# Side-Chain Changes in a Minibinder Against a DUF1797 Family Protein

The starting design is a 69-residue minibinder that lays two helices across the strands and adjoining loops of its target, a DUF1797 family protein from Bacillaceae.

Target sequence: MNEIKELLSRALKTNKEIIKGQEFSVEAQLKGTDDYINLYANDVVVAVYDADDQDLNVISYDYKKEIKFFGECLEEEGMEVYIDEGLMD

Starting design: NAMKAYLEAKRARMRAKFKELIAEYHRKEKELKAKGGDDKKIIKELKKLQKEILSLWEEMMEVKRLIKQ

This is the structural model for those sequences.
């Protein structure tokens, strides 16, 4: 859990650089018109955040707790987060 | 203008498809778990879906960029 917070903090200081830890990786671009932040677990994308729509899309339910913590970390960095956990169709 | 309206309609269709792919990913994830996590066919399908989801996400970001241009 602390790993995700540290990776996010470091990723926010870069642009499009994937910051890899032991289990997780974070990639962020908040400079421009197509801003996003992605969370990976073991090189598999598990959540993506649209900084313009402020939607955090949960892709992998196996990582739901970690993704919720990631959302809390995003809020601590000053972003608004609306969690999208599923499809309505 | 017409170009912006076209791109916004395209983005809306891409978002609908994106949500469909995520729902399919969730269903396959659940199916894999029910089978003990060791079904090679489902694992391969999940890897394919992950790539499709990420590719569509990147396309949606490009369309977002074009709308704001």
């Amino acid at each position: 859990m602390n790993e995700i917070k540290e990776l996010l903090s470091r990723a926010l200081k870069t642009n499009k650089e994937i910051i890899k830890g032991q289990e997780f990786s974070v990639e962020a671009q908040l400079k421009g018109t197509d801003d996003y932040i992605n969370l990976y677990a073991n090189d598999v994308v598990v959540a993506v955040y649209d900084a313009d729509d402020q939607d955090l899309n949960v892709i992998s339910y196996d990582y739901k707790k970690e993704i919720k913590f990631f959302g809390e970390c995003l809020e601590e960095e000053g972003m608004e987060v609306y969690i999208d956990e599923g499809l309505m169709d | 203008n017409a170009m912006k309206a076209y791109l916004e309609a395209k983005r809306a269709r891409m978002r609908a498809k994106f949500k469909e792919l995520i729902a399919e990913y969730h269903r396959k994830e659940k199916e894999l778990k029910a089978k003990g996590g060791d079904d090679k066919k489902i694992i391969k399908e999940l890897k394919k879906l992950q790539k499709e989801i990420l590719s569509l996400w990147e396309e949606m970001m490009e369309v977002k960029r074009l709308i704001k241009q």

Binder helix 1 runs from the target's acidic Asp50, Asp53 and Asp55, past Ile59, to Asp62, and also meets Asp84 and Leu87. Helix 2 crosses the target's strands from Val44 and Val45 to Tyr36, ending at the loops that carry Asp34 and Asp52.

Every structure here, and every verdict of stronger, weaker or unaltered binding, comes from computation rather than measurement. Each candidate is made from, and compared with, the best design so far, called the baseline.

## Helix 2, the strands and their acidic loops

The first candidate, W57H, changes the binder tryptophan that rests against target Tyr36, Val48, Tyr49 and Asp50 and hydrogen-bonds to Asn38. It scores far below the baseline. Of those partners, His57 retains only Tyr36 and Val48. The smaller ring probably covers too little of this surface, and new contacts from binder Lys19 and Leu54 do not appear to compensate.

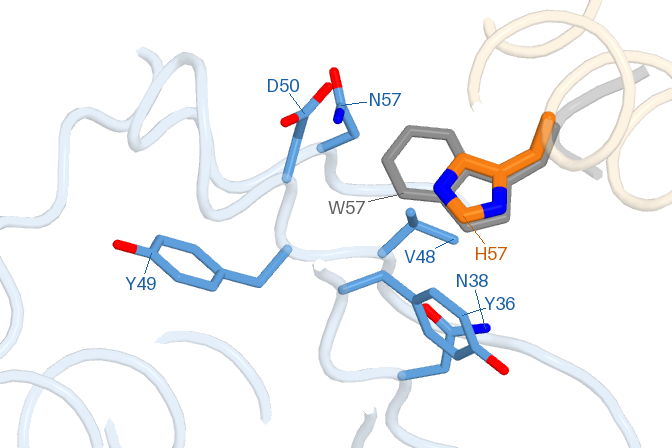
W57H is shown among target Tyr36, Asn38, Val48, Tyr49 and Asp50, with the old side chain gray, the new one orange and target residues blue. Dashes in these pictures mark polar contacts in a single prediction; the discussion ignores those that don't recur across predictions.

One turn earlier, L54F enlarges a binder leucine that only grazes target Asn38, Tyr40 and Val45. The modelled interface deteriorates. Phe54 settles against Val45, but binder Trp57 and Met61 lose target Tyr36, and binder Phe18 loses Val48. The added bulk may buy local contact at the expense of the wider fit.

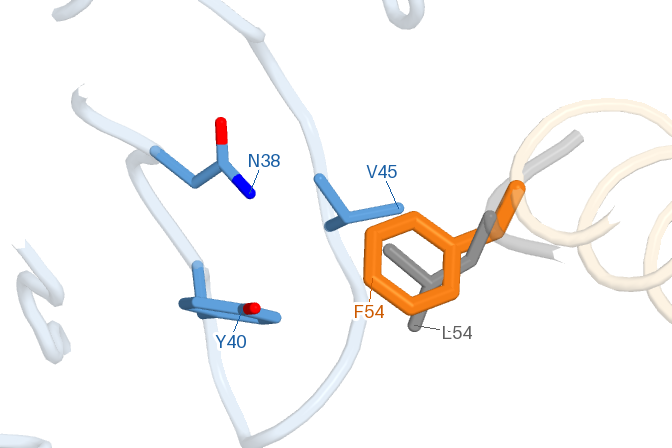
L54F is shown beside target Asn38, Tyr40 and Val45.

M61K puts a positive charge where binder Met61 lies against target Asp34 and Tyr36. This candidate ranks far worse. Lys61 touches the same residues, so the contacts leave the size of the drop unexplained. Since no salt bridge to Asp34 appears, the lysine may pay for shedding water without gaining a partner.

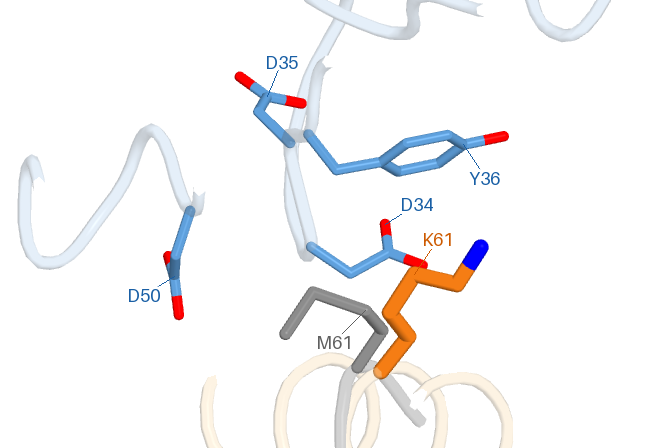
M61K appears with target Asp34, Asp35, Tyr36 and Asp50.

At the end of helix 2, K68R replaces a lysine that touches target Thr33, hydrogen-bonds to its backbone and forms a salt bridge with Asp52. The ranking is essentially unchanged. Arg68 gives up the hydrogen bond but still meets Thr33 and pairs with Asp52, suggesting that either positive side chain serves. The starting design remains the baseline.

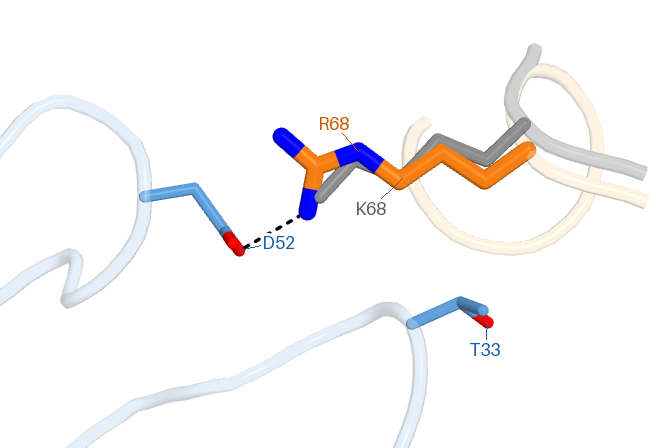
K68R is drawn with target Thr33 and Asp52.

## Helix 1 and the target surface around Ile59

I22Q introduces an amide in helix 1, where binder Ile22 makes a hydrophobic contact with target Ile59. The change is predicted to stabilize the complex and is carried into the baseline. Gln22 hydrogen-bonds to the backbone of target Val58 and Asp84 and lies against Gly86, while binder Phe18 picks up Ile59. An amide can both donate and accept hydrogen bonds, which probably suits the backbone groups available here better than a hydrocarbon does.

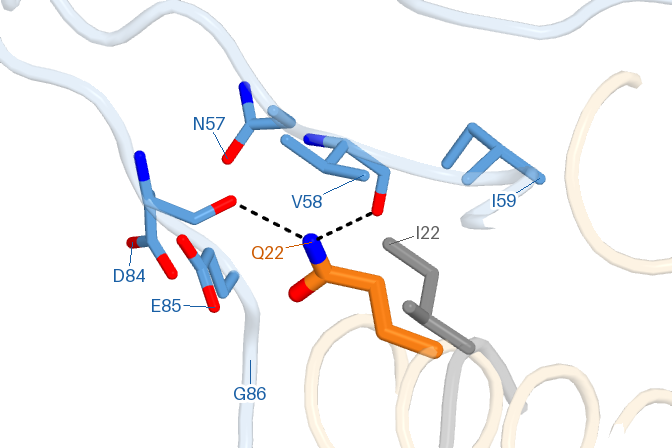
I22Q is shown near target Val58, Ile59, Asp84 and Gly86.

F18T substitutes a short, polar side chain for the binder ring that now covers target Val48, Asn57 and Ile59. The candidate underperforms heavily in silico. It cannot be placed reliably on the target, so its contacts are unknown, although lost hydrophobic coverage is a plausible cause.

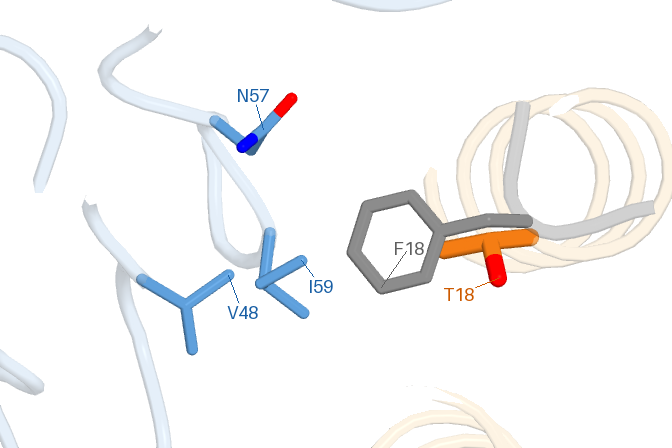
F18T is overlaid on the baseline pose, with target Val48, Asn57 and Ile59.

With Q22F, an aromatic ring replaces the binder amide bonded to the backbone of target Val58 and Asp84. The result scores far below the baseline. Phe22 leans on target Asn57 and Ile59, but the backbone bonds vanish, as does the bond from binder Trp57 to target Asn38. Taken with isoleucine, this suggests that hydrogen bonding matters more here than nonpolar contact.

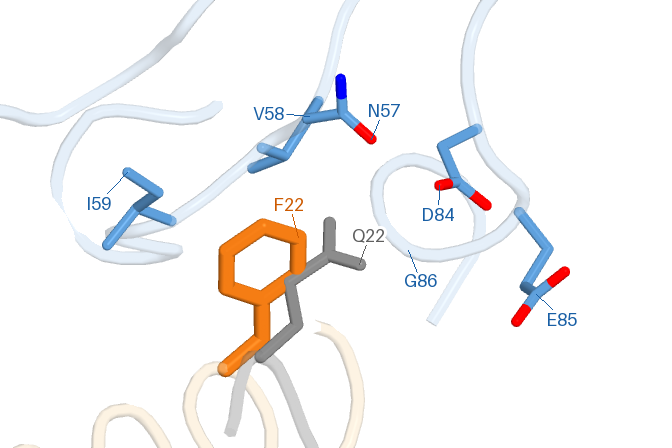
Q22F appears beside target Asn57, Val58, Ile59 and Asp84.

H26V alters the next turn of helix 1. Binder His26 bonds to the backbone of target Val58 and Ile59 in the starting model, but in the present baseline it rests on Tyr61 and Met88. The modelled interface deteriorates sharply. Val26 reaches only Tyr61, and binder Phe18 loses target Val48. Valine may be too short and too nonpolar for this site.

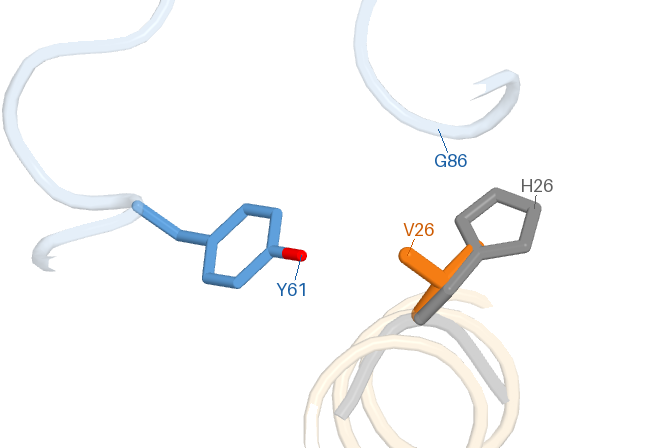
H26V is shown with target Tyr61 and Gly86, the old binder superimposed on the new pose.

H26F instead exchanges that histidine, next to target Tyr61 and Met88, for a larger ring. It too ranks far worse. Phe26 keeps both neighbours, although contacts lapse elsewhere, including the salt bridge from binder Lys33 to target Asp62. Filling the space seems insufficient without a polar group.

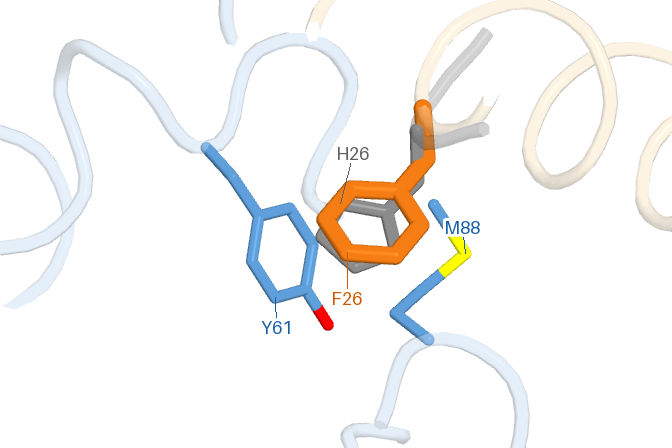
H26F is drawn against target Tyr61 and Met88.

## The Tyr36 surface and the acidic margins

W57F keeps an aromatic side chain where binder Trp57 spans target Tyr36 and Val48 through Asp50 and bonds to Asn38. The change is predicted to destabilize the complex. Phe57 holds Tyr36, Val48 and Asp50 but loses Tyr49 and the Asn38 bond. The likely reason is that a phenyl ring has neither the breadth of an indole nor its NH donor.

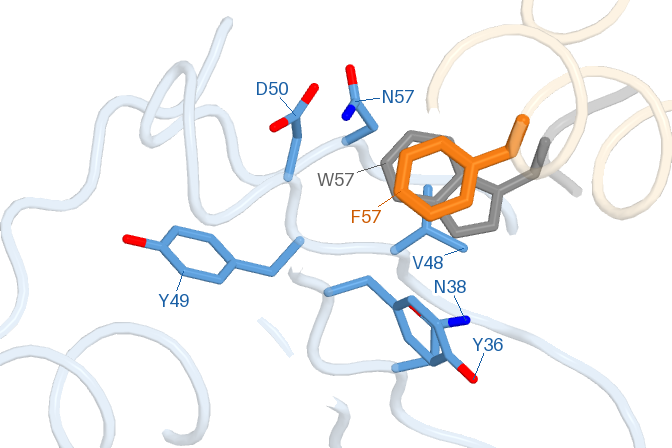
W57F is shown among target Tyr36, Asn38, Val48, Tyr49 and Asp50.

Further along helix 2, K64N replaces a lysine that forms salt bridges with target Asp50 and Asp52, touches Asp34 and bonds to the backbone of Asp35. The candidate scores far below the baseline. Asn64 scarcely reaches the aspartates, and binder Lys68 loses its bond to target Thr33. This acidic cluster appears to need both length and positive charge, though the change does not separate the two.

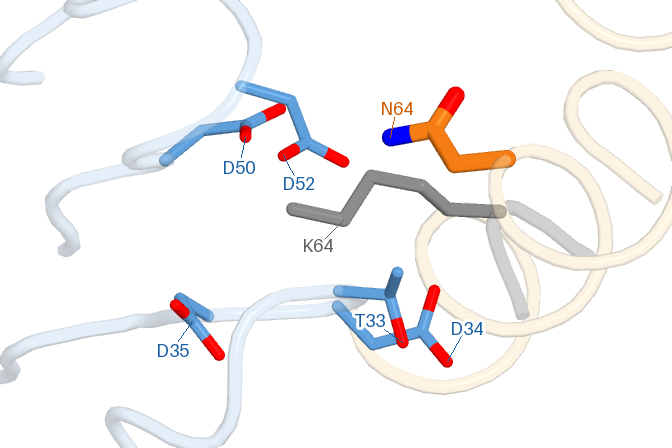
K64N appears with target Asp34, Asp35, Asp50 and Asp52.

On helix 1, E29H changes a glutamate that hydrogen-bonds to target Ser60 and the backbone of Tyr61 while sitting near the similarly charged Asp62. It underperforms by a wide margin in silico. His29 touches Tyr61 and bonds to Asp62, but the original hydrogen bonds disappear, along with binder Lys33's salt bridge. Those interactions probably outweigh any relief of charge repulsion.

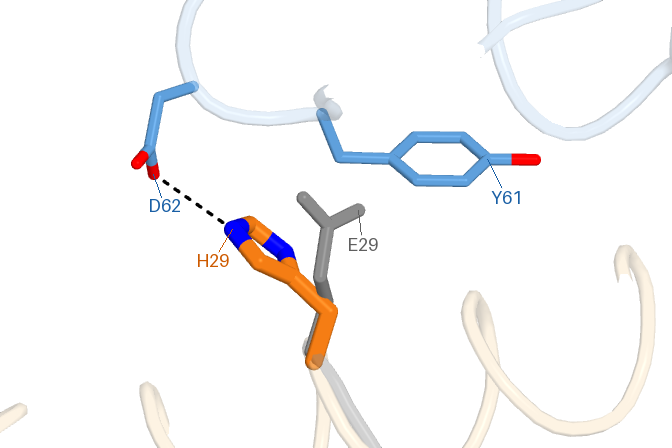
E29H is shown with target Tyr61 and Asp62, the old binder superimposed on the new pose.

W57Y offers a phenol in place of the binder indole that covers target Tyr36, Val48, Tyr49 and Asp50 and bonds to Asn38. This candidate ranks far worse, and the modelling yields no dependable bound arrangement. A ring with a donor is apparently not enough, perhaps because tyrosine presents them in a different geometry.

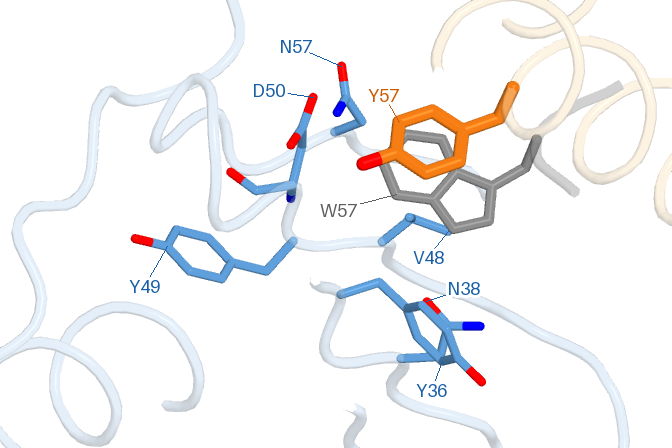
W57Y is drawn with target Tyr36, Asn38, Val48, Tyr49 and Asp50.

## Helix 1 and the Tyr61 loop

H26Y places a tyrosine where binder His26 meets target Tyr61 and Met88. It scores level with the baseline and is not retained. Tyr26 contacts Tyr61 alone, while binder Glu29 gains contact with target Asp62. The hydroxyl may make this ring more acceptable than phenylalanine, but no hydrogen bond to the target accounts for the difference.

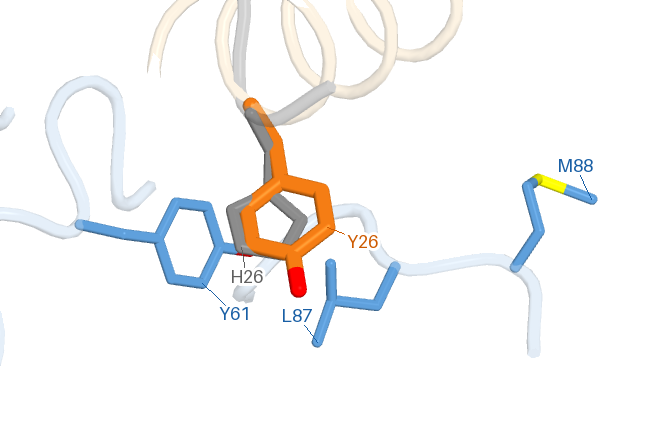
H26Y appears beside target Tyr61, Leu87 and Met88.

E29T shortens and neutralizes the binder side chain that bonds to target Ser60 and the Tyr61 backbone. The change is predicted to destabilize the complex severely. The candidate's placement is too uncertain for contacts to be read. As with histidine, losing glutamate's hydrogen bonds to the loop is a reasonable explanation.

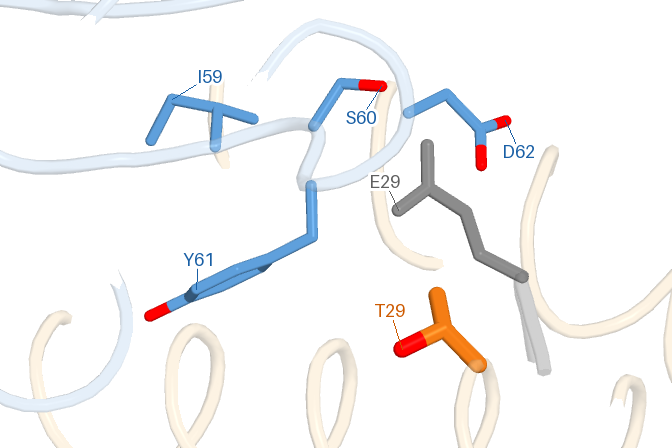
E29T is shown along target Ile59, Ser60, Tyr61 and Asp62.

H26Q trades the binder ring lying against target Tyr61 and Met88 for a flexible amide. The modelled interface improves, and this candidate becomes the baseline. Gln26 hydrogen-bonds to the backbone of target Val58, Ile59, Glu85 and Leu87, and both touches and bonds to Tyr61. Although binder Phe18 loses Ile59, the glutamine likely succeeds by linking separate stretches of target backbone, much as Gln22 does.

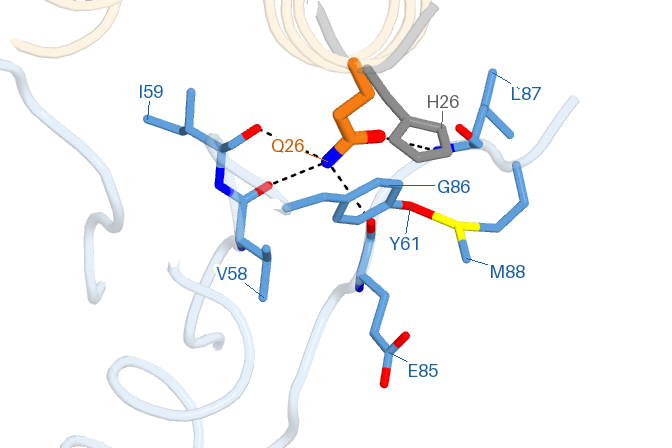
H26Q is drawn among target Val58, Ile59, Tyr61, Glu85 and Leu87.

A16I enlarges a helix 1 alanine that has no persistent contact with the target. The candidate ranks about the same, and the baseline keeps alanine. Ile16 finds no lasting partner either, consistent with a position outside the interface.

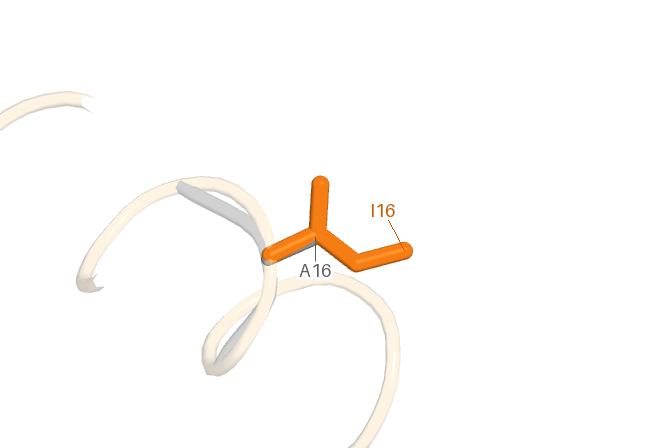
A16I is shown on the binder, with no target residue near enough to draw.

## The interface as a whole

The best design is I22Q/H26Q, which ranks far better than the starting design and has a confidently predicted interface.

Final sequence: NAMKAYLEAKRARMRAKFKELQAEYQRKEKELKAKGGDDKKIIKELKKLQKEILSLWEEMMEVKRLIKQ

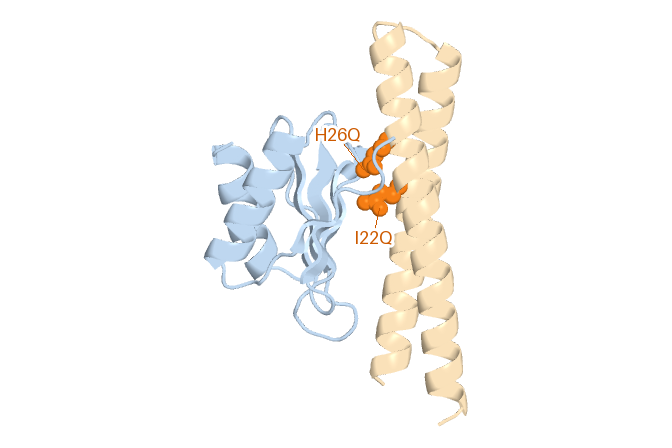
The whole final complex has the target in pale blue and the binder in pale orange, with the I22Q/H26Q side chains as orange spheres.

On helix 1, the predictions favor glutamine at binder positions 22 and 26, where amides can bond to the target backbone at Val58 and Ile59 and between Asp84 and Leu87. They also favor the broad hydrophobic ring of Phe18 over target Val48, and Glu29 against target Ser60 and Tyr61 despite the nearby Asp62. Binder Arg11, Arg15, Lys19 and Lys33 pair with target aspartates, although no candidate tests their contribution directly.

On helix 2, the preferred side chains are tryptophan at 57, for its broad face and its bond to target Asn38, uncharged methionine at 61 against target Tyr36, and a long, positive lysine at 64 between target Asp50 and Asp52. Position 68 accepts either lysine or arginine.

The predictions argue against nonpolar side chains at binder positions 22 and 26, smaller rings at 57, phenylalanine's bulk at 54, and shorter side chains at 18, 29 or 64. They also caution against choosing by charge alone: acidic as this target is, both adding a lysine at 61 and replacing the glutamate at 29 are expected to weaken binding greatly.